Designing a minibinder against a bacterial cytosolic protein

The starting design is a helical minibinder of 69 residues that lays its second and third helices against helices of a bacterial cytosolic protein. All structures here are computer models, and the effects on binding are predicted from them rather than measured.

Target sequence: MMTTNGGGLSSSQQKVLESLTALTIAQSFSQLIDDEINQIKKMYNEKKKKFGKNWEDAQKAGKAVGEDLSVNGVLNALDEGQVNESSMVREPEQMISAKERQLSTIGSSVSNYIMRVRLSINEIVDKDQVLASQIGGLL

Starting design: DEEEEEAEEAFEEAMEEMEEADDEEAMAEVFLRFAKSLLRNPNLSADTIIYDILSFMPSVASLAISSSQ

Structure prediction before any mutation:
């Protein structure tokens, strides 16, 4: 006599269990994304710290070349060449800030996707007593 | 356009490397290399990066499930 106890799971129940395994891997990948984003932000923040000094150095170099010019004369000459506080400091800082916002959006979007998938799976499991008994302590 | 072609080639290369990965640690290394290439590319939009990362994640998960059988 053959008893069929094919794990007691339907095809759709088996897909749920497989999805939980996949979710564990995806969550690890989400953490790798967050760690990389944080490293990139640190690099950008270090670059931002240098822009003020780079502008000061450009002014000193201009004064060394234009020794007979006043401070304002040197600044005007630099500005004619598009070398000024805006191009050396403000615009680069704004570009970095925009990139940092982009990175934050990417991190949030990936994390929210994984959370939505997890919640969907949990809802299915909460309504299926067989699945709940199979996986109750694994989360 | 050229940056989008480069990203598509990087995605396909990463998928090929992922198929050869033997364990989760190797899979994570491939994924991180792919993600770094996107995150550090100054010419890609946030939407493109998000789409590529999320598309890669379901593919990776599907491969992991298949290989665990």
């Amino acid at each position: 006599m053959m008893t069929t106890n094919g794990g007691g799971l339907s095809s759709s129940q088996q897909k749920v269990l497989e999805s939980l395994t996949a979710l564990t891997i995806a969550q690890s990948f989400s953490q790798l994304i967050d760690d990389e984003i944080n490293q990139i932000k640190k690099m950008y923040n270090e670059k931002k710290k240098k822009f003020g000094k780079n502008w000061e150095d450009a002014q000193k170099a201009g004064k060394a070349v234009g020794e007979d010019l006043s401070v304002n004369g040197v600044l005007n000459a630099l500005d004619e060449g598009q070398v000024n506080e805006s191009s050396m400091v403000r615009e680069p800082e704004q570009m970095i800030s925009a990139k940092e916002r982009q990175l934050s959006t990417i991190g949030s979007s990936v994390s929210n996707y994984i959370m939505r998938v997890r919640l969907s799976i949990n809802e299915i499991v909460d309504k299926d007593q067989v699945l709940a008994s199979q996986i109750g302590g694994l989360l | 356009d050229e940056e989008e072609e480069e990203a598509e080639e990087a995605f396909e290369e990463a998928m090929e490397e992922m198929e050869e990965a033997d364990d989760e640690e190797a899979m994570a290394e491939v994924f991180l290399r792919f993600a770094k290439s996107l995150l550090r590319n100054p010419n890609l939009s946030a939407d493109t990066i998000i789409y590529d990362i999320l598309s890669f994640m379901p593919s990776v998960a599907s491969l992991a499930i298949s290989s665990s059988q």

On the binder's helix 2, Ala28 and Phe31 meet target Phe29, Leu39 nestles among target Glu36, Ile37, Leu103 and Ile106, and Arg40 forms a salt bridge with target Glu36. On helix 3, Ala46, Ile49 and Ile50 gather around target Ile106, while Met57 reaches target Phe29, Ser30, Val110 and Ile114. Each variant is made from, and compared with, the best design so far, called the parent sequence.

Had the binder carried L39I and A46L, would it hold the target more firmly?

Prediction: No, less firmly. Binder Leu39 and Ala46 both lie against target Ile106 in the parent sequence, which is kept. The variant cannot be placed reliably; altered branching at 39 or extra bulk at 46 may spoil the fit.

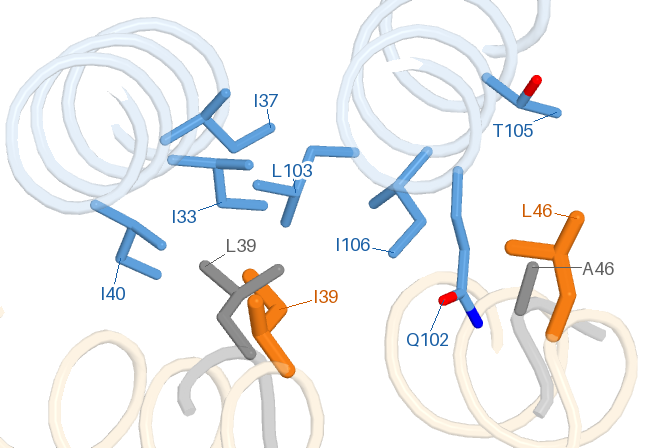
L39I and A46L near target Ile37, Gln102 and Ile106, with old side chains gray, new ones orange and target residues blue. Here and below, any dashes link polar atoms that lie close in one sampled model; the description keeps to bonds found in a majority of the models.

Could you say whether A35R, I53M, M57N and A61E together are favourable for binding?

Prediction: No, highly unfavourable, and they are dropped. The original residues face target Ala22, Phe29, Ile33 and Val110, and the variant has no dependable placement. Putting charged and polar groups against this greasy surface is a plausible cause.

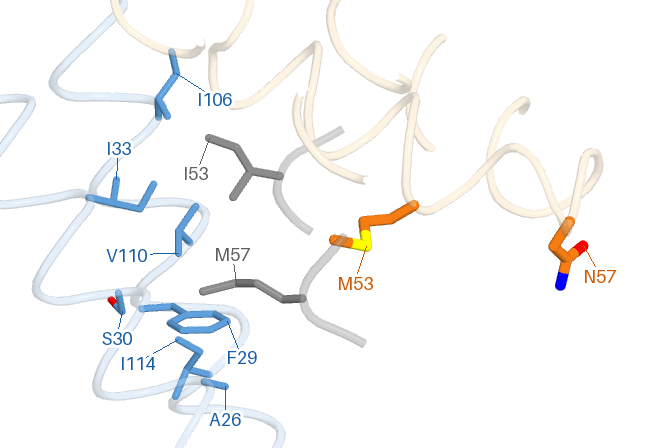
M57N and I53M laid onto the earlier design's pose, near target Phe29, Ile33 and Val110.

Do I50T and V60A render the binder less effective at binding?

Prediction: No, more effective, and both enter the parent sequence. On helix 3, Thr50 only grazes target Ile106 and Ser109, where isoleucine sat closely, and Ala60 gives up valine's contact with target Phe29. Binder Leu39 gains target Ile40 while Met57 loses target Val110. These contacts do not readily explain the gain.

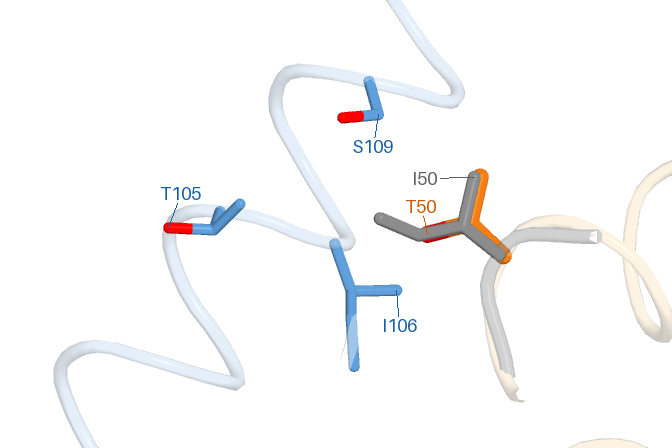
I50T beside target Thr105, Ile106 and Ser109.

Suppose A35V were introduced. What would happen to binding?

Prediction: It would probably weaken, so alanine stays. Valine, on helix 2, presses against target Ile33, which alanine only brushes, but binder Met57 loses target Phe29. Extra bulk here may hold other parts of the interface apart.

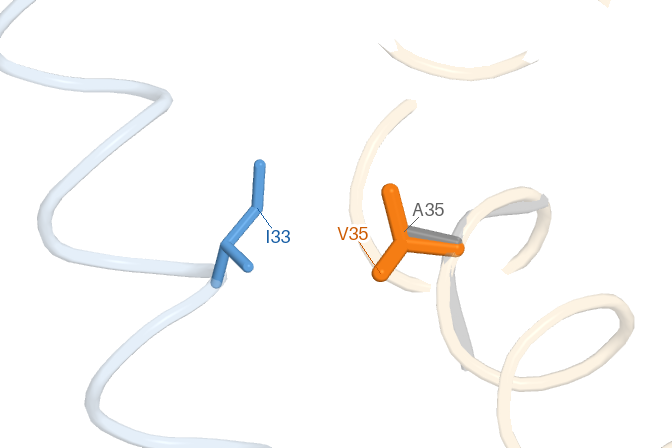
A35V beside target Ile33.

Do A28G, K36R, N41Y and L63I make this a better binder?

Prediction: No, it is much the same, and the parent sequence stands. Binder Arg36 adds a salt bridge to target Glu36, while Gly28 eases away from target Phe29 and Ile63 keeps target Val117 but loses Tyr113. Loop residue 41 retains its hydrogen bond to target Lys99, a backbone interaction.

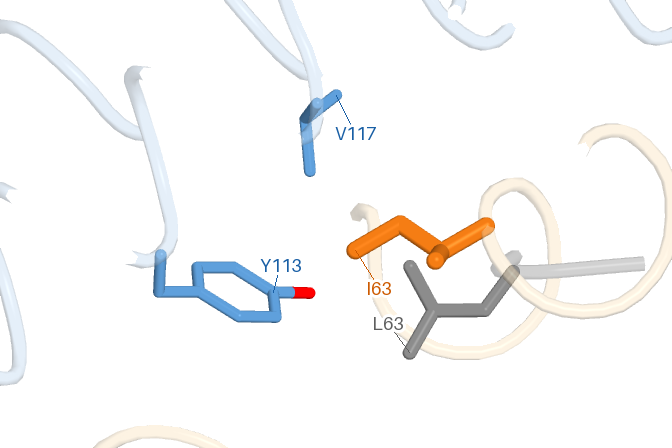
L63I near target Tyr113 and Val117.

Had A28G been the only swap, would the binder hold on more firmly?

Prediction: No, about as firmly as before, so this variant is set aside. Alanine rests on target Phe29, whereas glycine only skims target Phe29 and Leu32. The methyl group apparently contributes little.

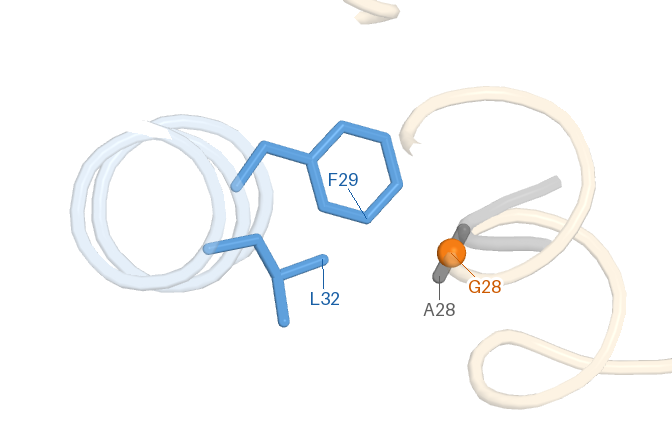
A28G near target Phe29 and Leu32.

Is D52L a favourable change for binding the target?

Prediction: Yes, favourable, and it is carried forward. Neither residue at this helix 3 position makes lasting contact with the target. Binder Met57 regains target Val110, while Leu39 loses target Ile40 and its backbone hydrogen bond to Lys99. The benefit may be indirect, since leucine suits a helix better than aspartate does.

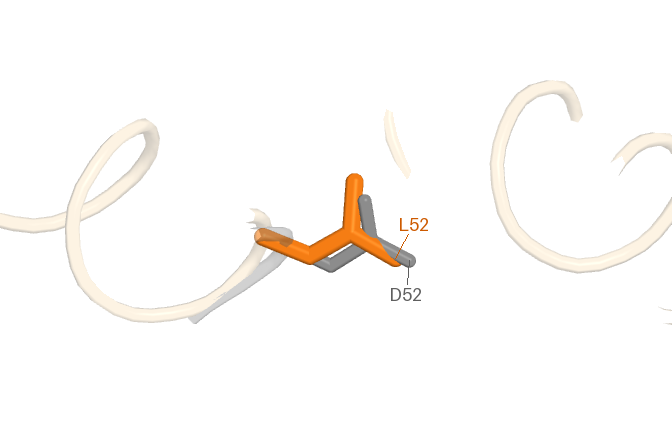
D52L, with no target residue close enough to draw.

Do K36D, R40E and L54V render the binder less effective?

Prediction: Yes, far less effective, and none is kept. Both new acids on helix 2 sit near target Glu36, and the salt bridge from binder Arg40 is gone, so repulsion is a likely cause. However, the binder also shifts and Val54 lacks leucine's contact with target Val110, so the blame may be shared.

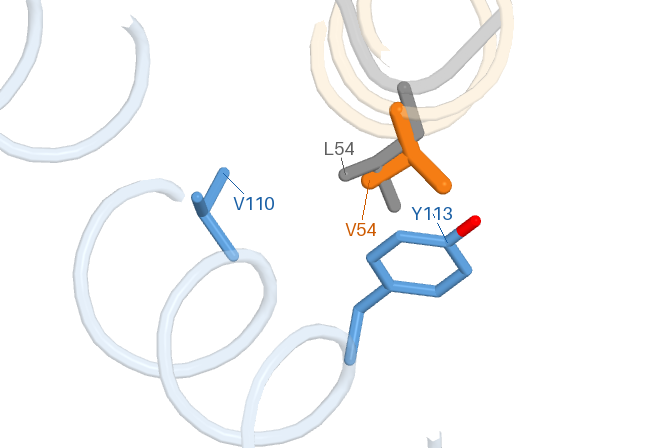
L54V near target Val110 and Tyr113.

Suppose A28G, F31Y, L54I and P58E were introduced. What would happen to binding?

Prediction: It would likely improve, and all four join the parent sequence. The binder shifts, with Glu58 lying against target Tyr113, whereas proline met target Ala22, Ile25 and Phe29. Binder Met57 also reaches that tyrosine, and Ile54 keeps it while losing target Val110. Binder Gly28 and Tyr31 preserve the earlier contacts, and Leu39 recovers its bond to target Lys99. No single swap can be credited.

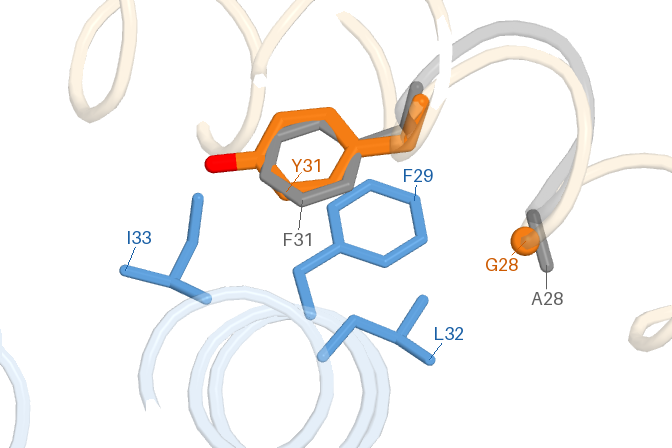
F31Y and A28G near target Phe29, Leu32 and Ile33.

Do M27I, L44S, E58F and A60I make this a better binder?

Prediction: No, a far worse one, and it is discarded. In the parent sequence, Glu58 meets target Tyr113, Ala60 and, faintly, Met27 meet target Phe29, and the Leu44 backbone bonds to target Gln102. Larger residues at 58 and 60 may crowd the interface, but the variant's placement is too uncertain to tell.

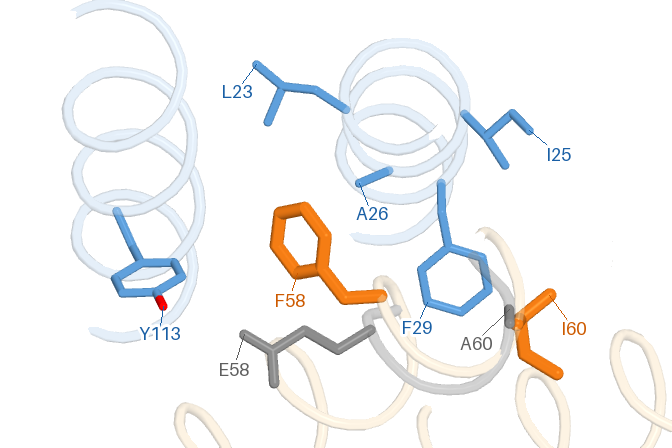
E58F and A60I near target Ala26, Phe29 and Tyr113.

Had the binder carried K36Y, I53M and M57Q, would it hold on more firmly?

Prediction: No, much less firmly, so the parent sequence stays. Binder Met57 spans target Ala26, Phe29 and Tyr113, but glutamine retains only Phe29. Binder Tyr36 still touches target Glu36, yet Arg40 loses its salt bridge there. These losses may outweigh the new reach of binder Met53 to target Ile106.

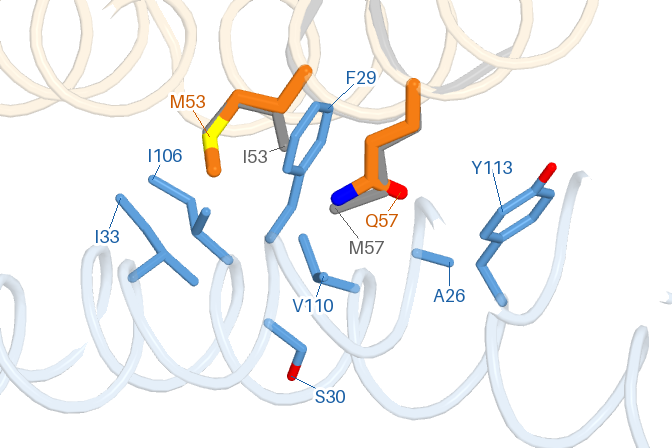
M57Q and I53M near target Phe29, Ile33, Ile106 and Tyr113.

Could you say whether M57L alone is a favourable change?

Prediction: No, unfavourable, and methionine remains. Leucine keeps target Phe29 and Tyr113 but misses Ala26, and a new hydrogen bond from binder Glu24 to target Ser28 does not appear to compensate. Since leucine is also hydrophobic, methionine's length and flexibility probably matter.

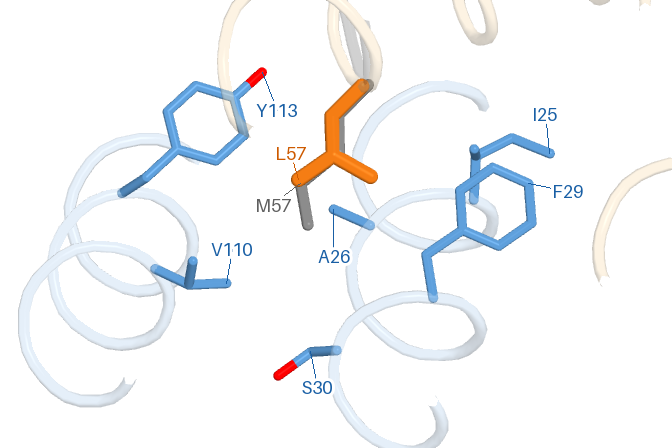
M57L among target Ala26, Phe29 and Tyr113.

Does I54E render the binder less effective?

Prediction: Yes, less effective, so isoleucine is retained. Glutamate stays against target Tyr113 and even adds a salt bridge to target Arg116. Partly burying a charge in place of a hydrophobic side chain may cost more than that pairing returns.

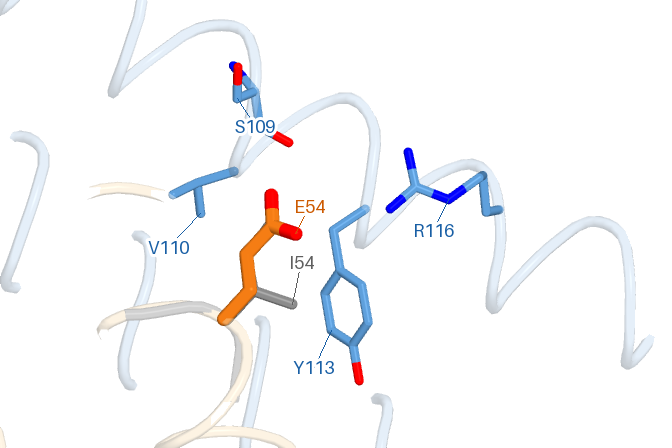
I54E near target Tyr113 and Arg116.

Suppose L32I, R40Q and A61Y were introduced. What would happen to binding?

Prediction: Probably little change at all, and they are not adopted. Binder Ile32 adds target Ile33 and Glu36, while Tyr61 adds target Ile25, Ala26 and a hydrogen bond to Tyr113. Binder Gln40 trades the salt bridge for a hydrogen bond to target Tyr44. Gains and losses may cancel.

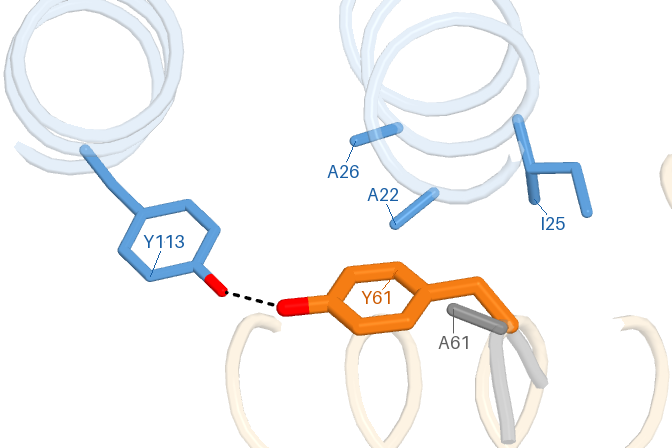
A61Y near target Ala22, Ile25, Ala26 and Tyr113.

Do I53L, F56G and L63I make this a better binder?

Prediction: Yes, they do, and these helix 3 swaps enter the parent sequence. Leu53 rests on target Ile33 as isoleucine did, Gly56 loses a glancing contact with target Phe29, and position 63 has no regular partner before or after. Binder Met57 gains target Ser30 while Met18 loses target Phe29. Removing the ring might let the helix settle differently, but no swap is isolated.

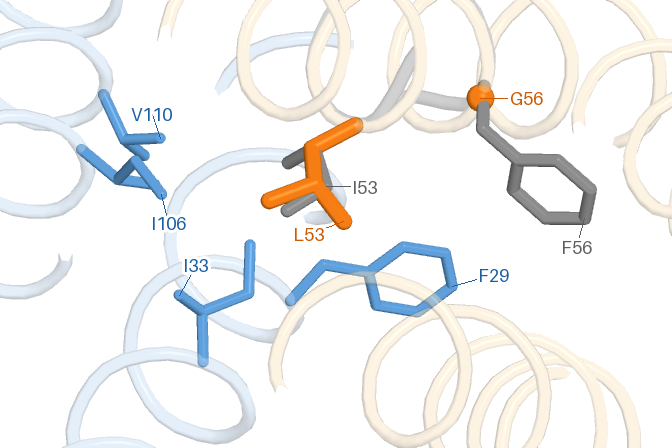
I53L and F56G near target Phe29 and Ile33.

Had the binder carried Y31F and K36R, would it hold on more firmly?

Prediction: No, about as firmly as before, leaving the parent sequence unchanged. Either ring at binder position 31 covers target Phe29 and Ile33, suggesting that the hydroxyl is dispensable. Binder Arg36 again forms a salt bridge with target Glu36 without evident benefit, perhaps because Arg40 already pairs with that charge.

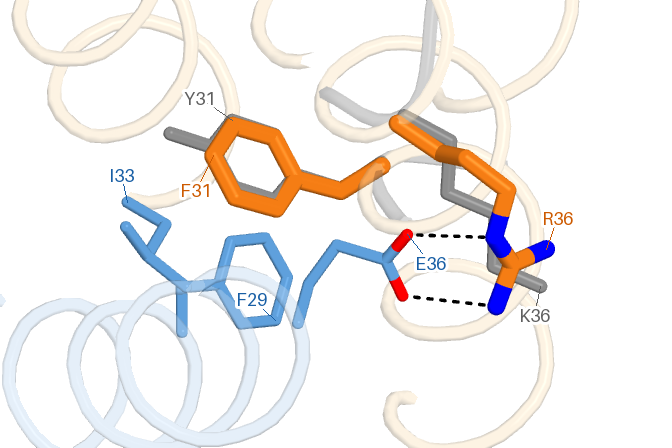
Y31F and K36R near target Phe29, Ile33 and Glu36.

Are I49L and I54V favourable changes for binding?

Prediction: No, unfavourable, and both are dropped. Binder residue 49 still meets target Ile106, and 54 still meets target Tyr113. Elsewhere, binder Leu39 loses target Leu103 and its bond to Lys99, and binder Ala46 loses target Ile106. Small changes of shape seem to loosen the neighbouring interface.

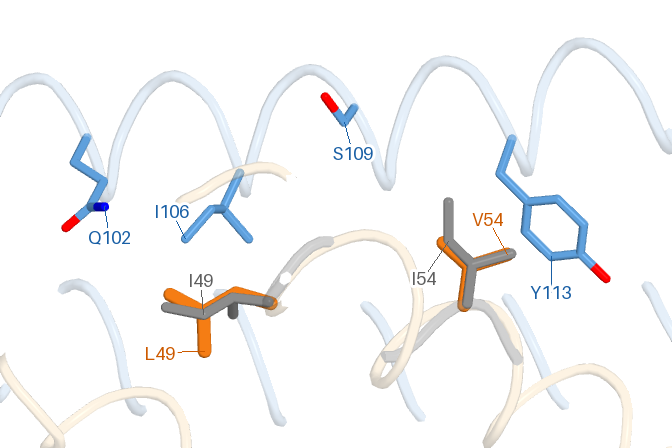
I49L and I54V near target Ile106 and Tyr113.

Does L39M render the binder less effective?

Prediction: No; about equally effective, and leucine stays. Methionine keeps target Glu36, Ile37, Leu103 and the backbone bond to Lys99, while exchanging Ile106 for Ile33. This pocket appears to accept either hydrophobic side chain.

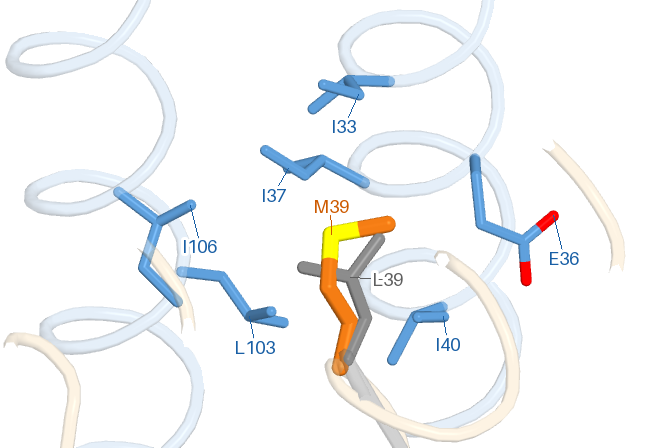
L39M among target Ile33, Ile37, Leu103 and Ile106.

Suppose R40L, L44Y, L53F and M57N were introduced. What would happen to binding?

Prediction: It would probably weaken greatly, and the variant is rejected. No trustworthy arrangement emerges. Binder Leu40 cannot form arginine's salt bridge with target Glu36, and short, polar Asn57 is unlikely to replace methionine against target Ala26, Phe29, Ser30 and Val110. The larger rings at 44 and 53 may also contribute.

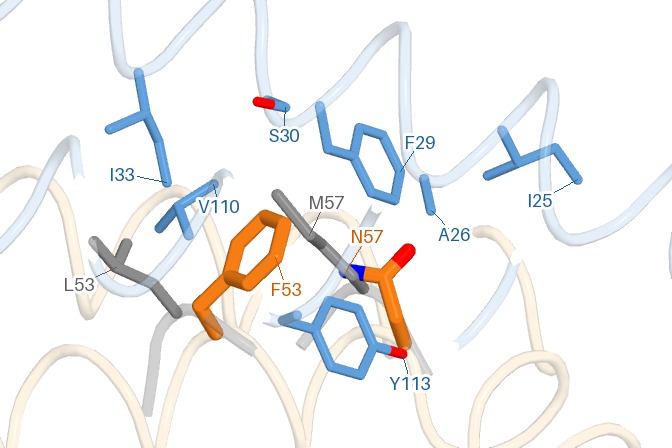
M57N and L53F near target Phe29, Ile33 and Val110.

The best design overall carries A28G, F31Y, I50T, D52L, I53L, L54I, F56G, P58E, V60A and L63I. It is predicted to bind far better than the starting design, with a confidently modelled interface.

Final design: DEEEEEAEEAFEEAMEEMEEADDEEAMGEVYLRFAKSLLRNPNLSADTITYLLISGMESAASIAISSSQ

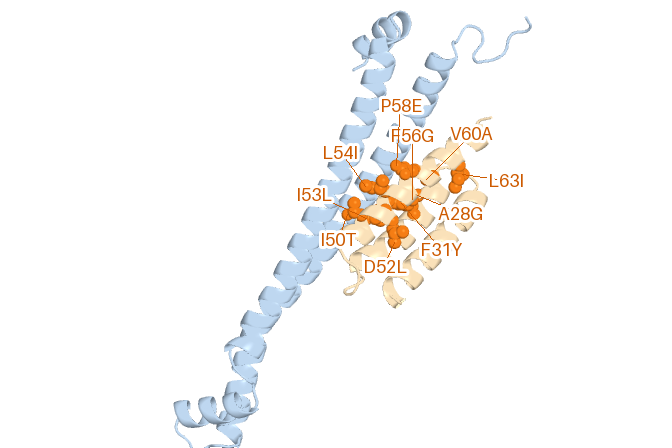
The whole final complex, with the target pale blue, the binder pale orange and side chains that differ from the start as orange spheres.

Against this target, the predictions favour a closely fitted hydrophobic face. Binder position 57 does best with methionine against target Phe29 and its neighbours. Position 39 accepts leucine or methionine beside target Ile37 and Leu103, and position 31 accepts phenylalanine or tyrosine over target Phe29 and Ile33. Binder Ile49, Leu53 and Ile54 cover target Ile106, Ile33 and Tyr113 respectively. Around this core, the favoured design pairs Arg40 with target Glu36 and Glu58 with target Tyr113, and its loop backbone bonds to target Lys99 and Gln102. Away from direct contact, leucine is preferred to aspartate at binder position 52.

The predictions argue against valine at binder position 35, glutamate at 54 and leucine at 57. Combined swaps also caution against polar residues at 57, valine at 54 and acids facing target Glu36. An added contact or salt bridge is not enough by itself to improve predicted binding.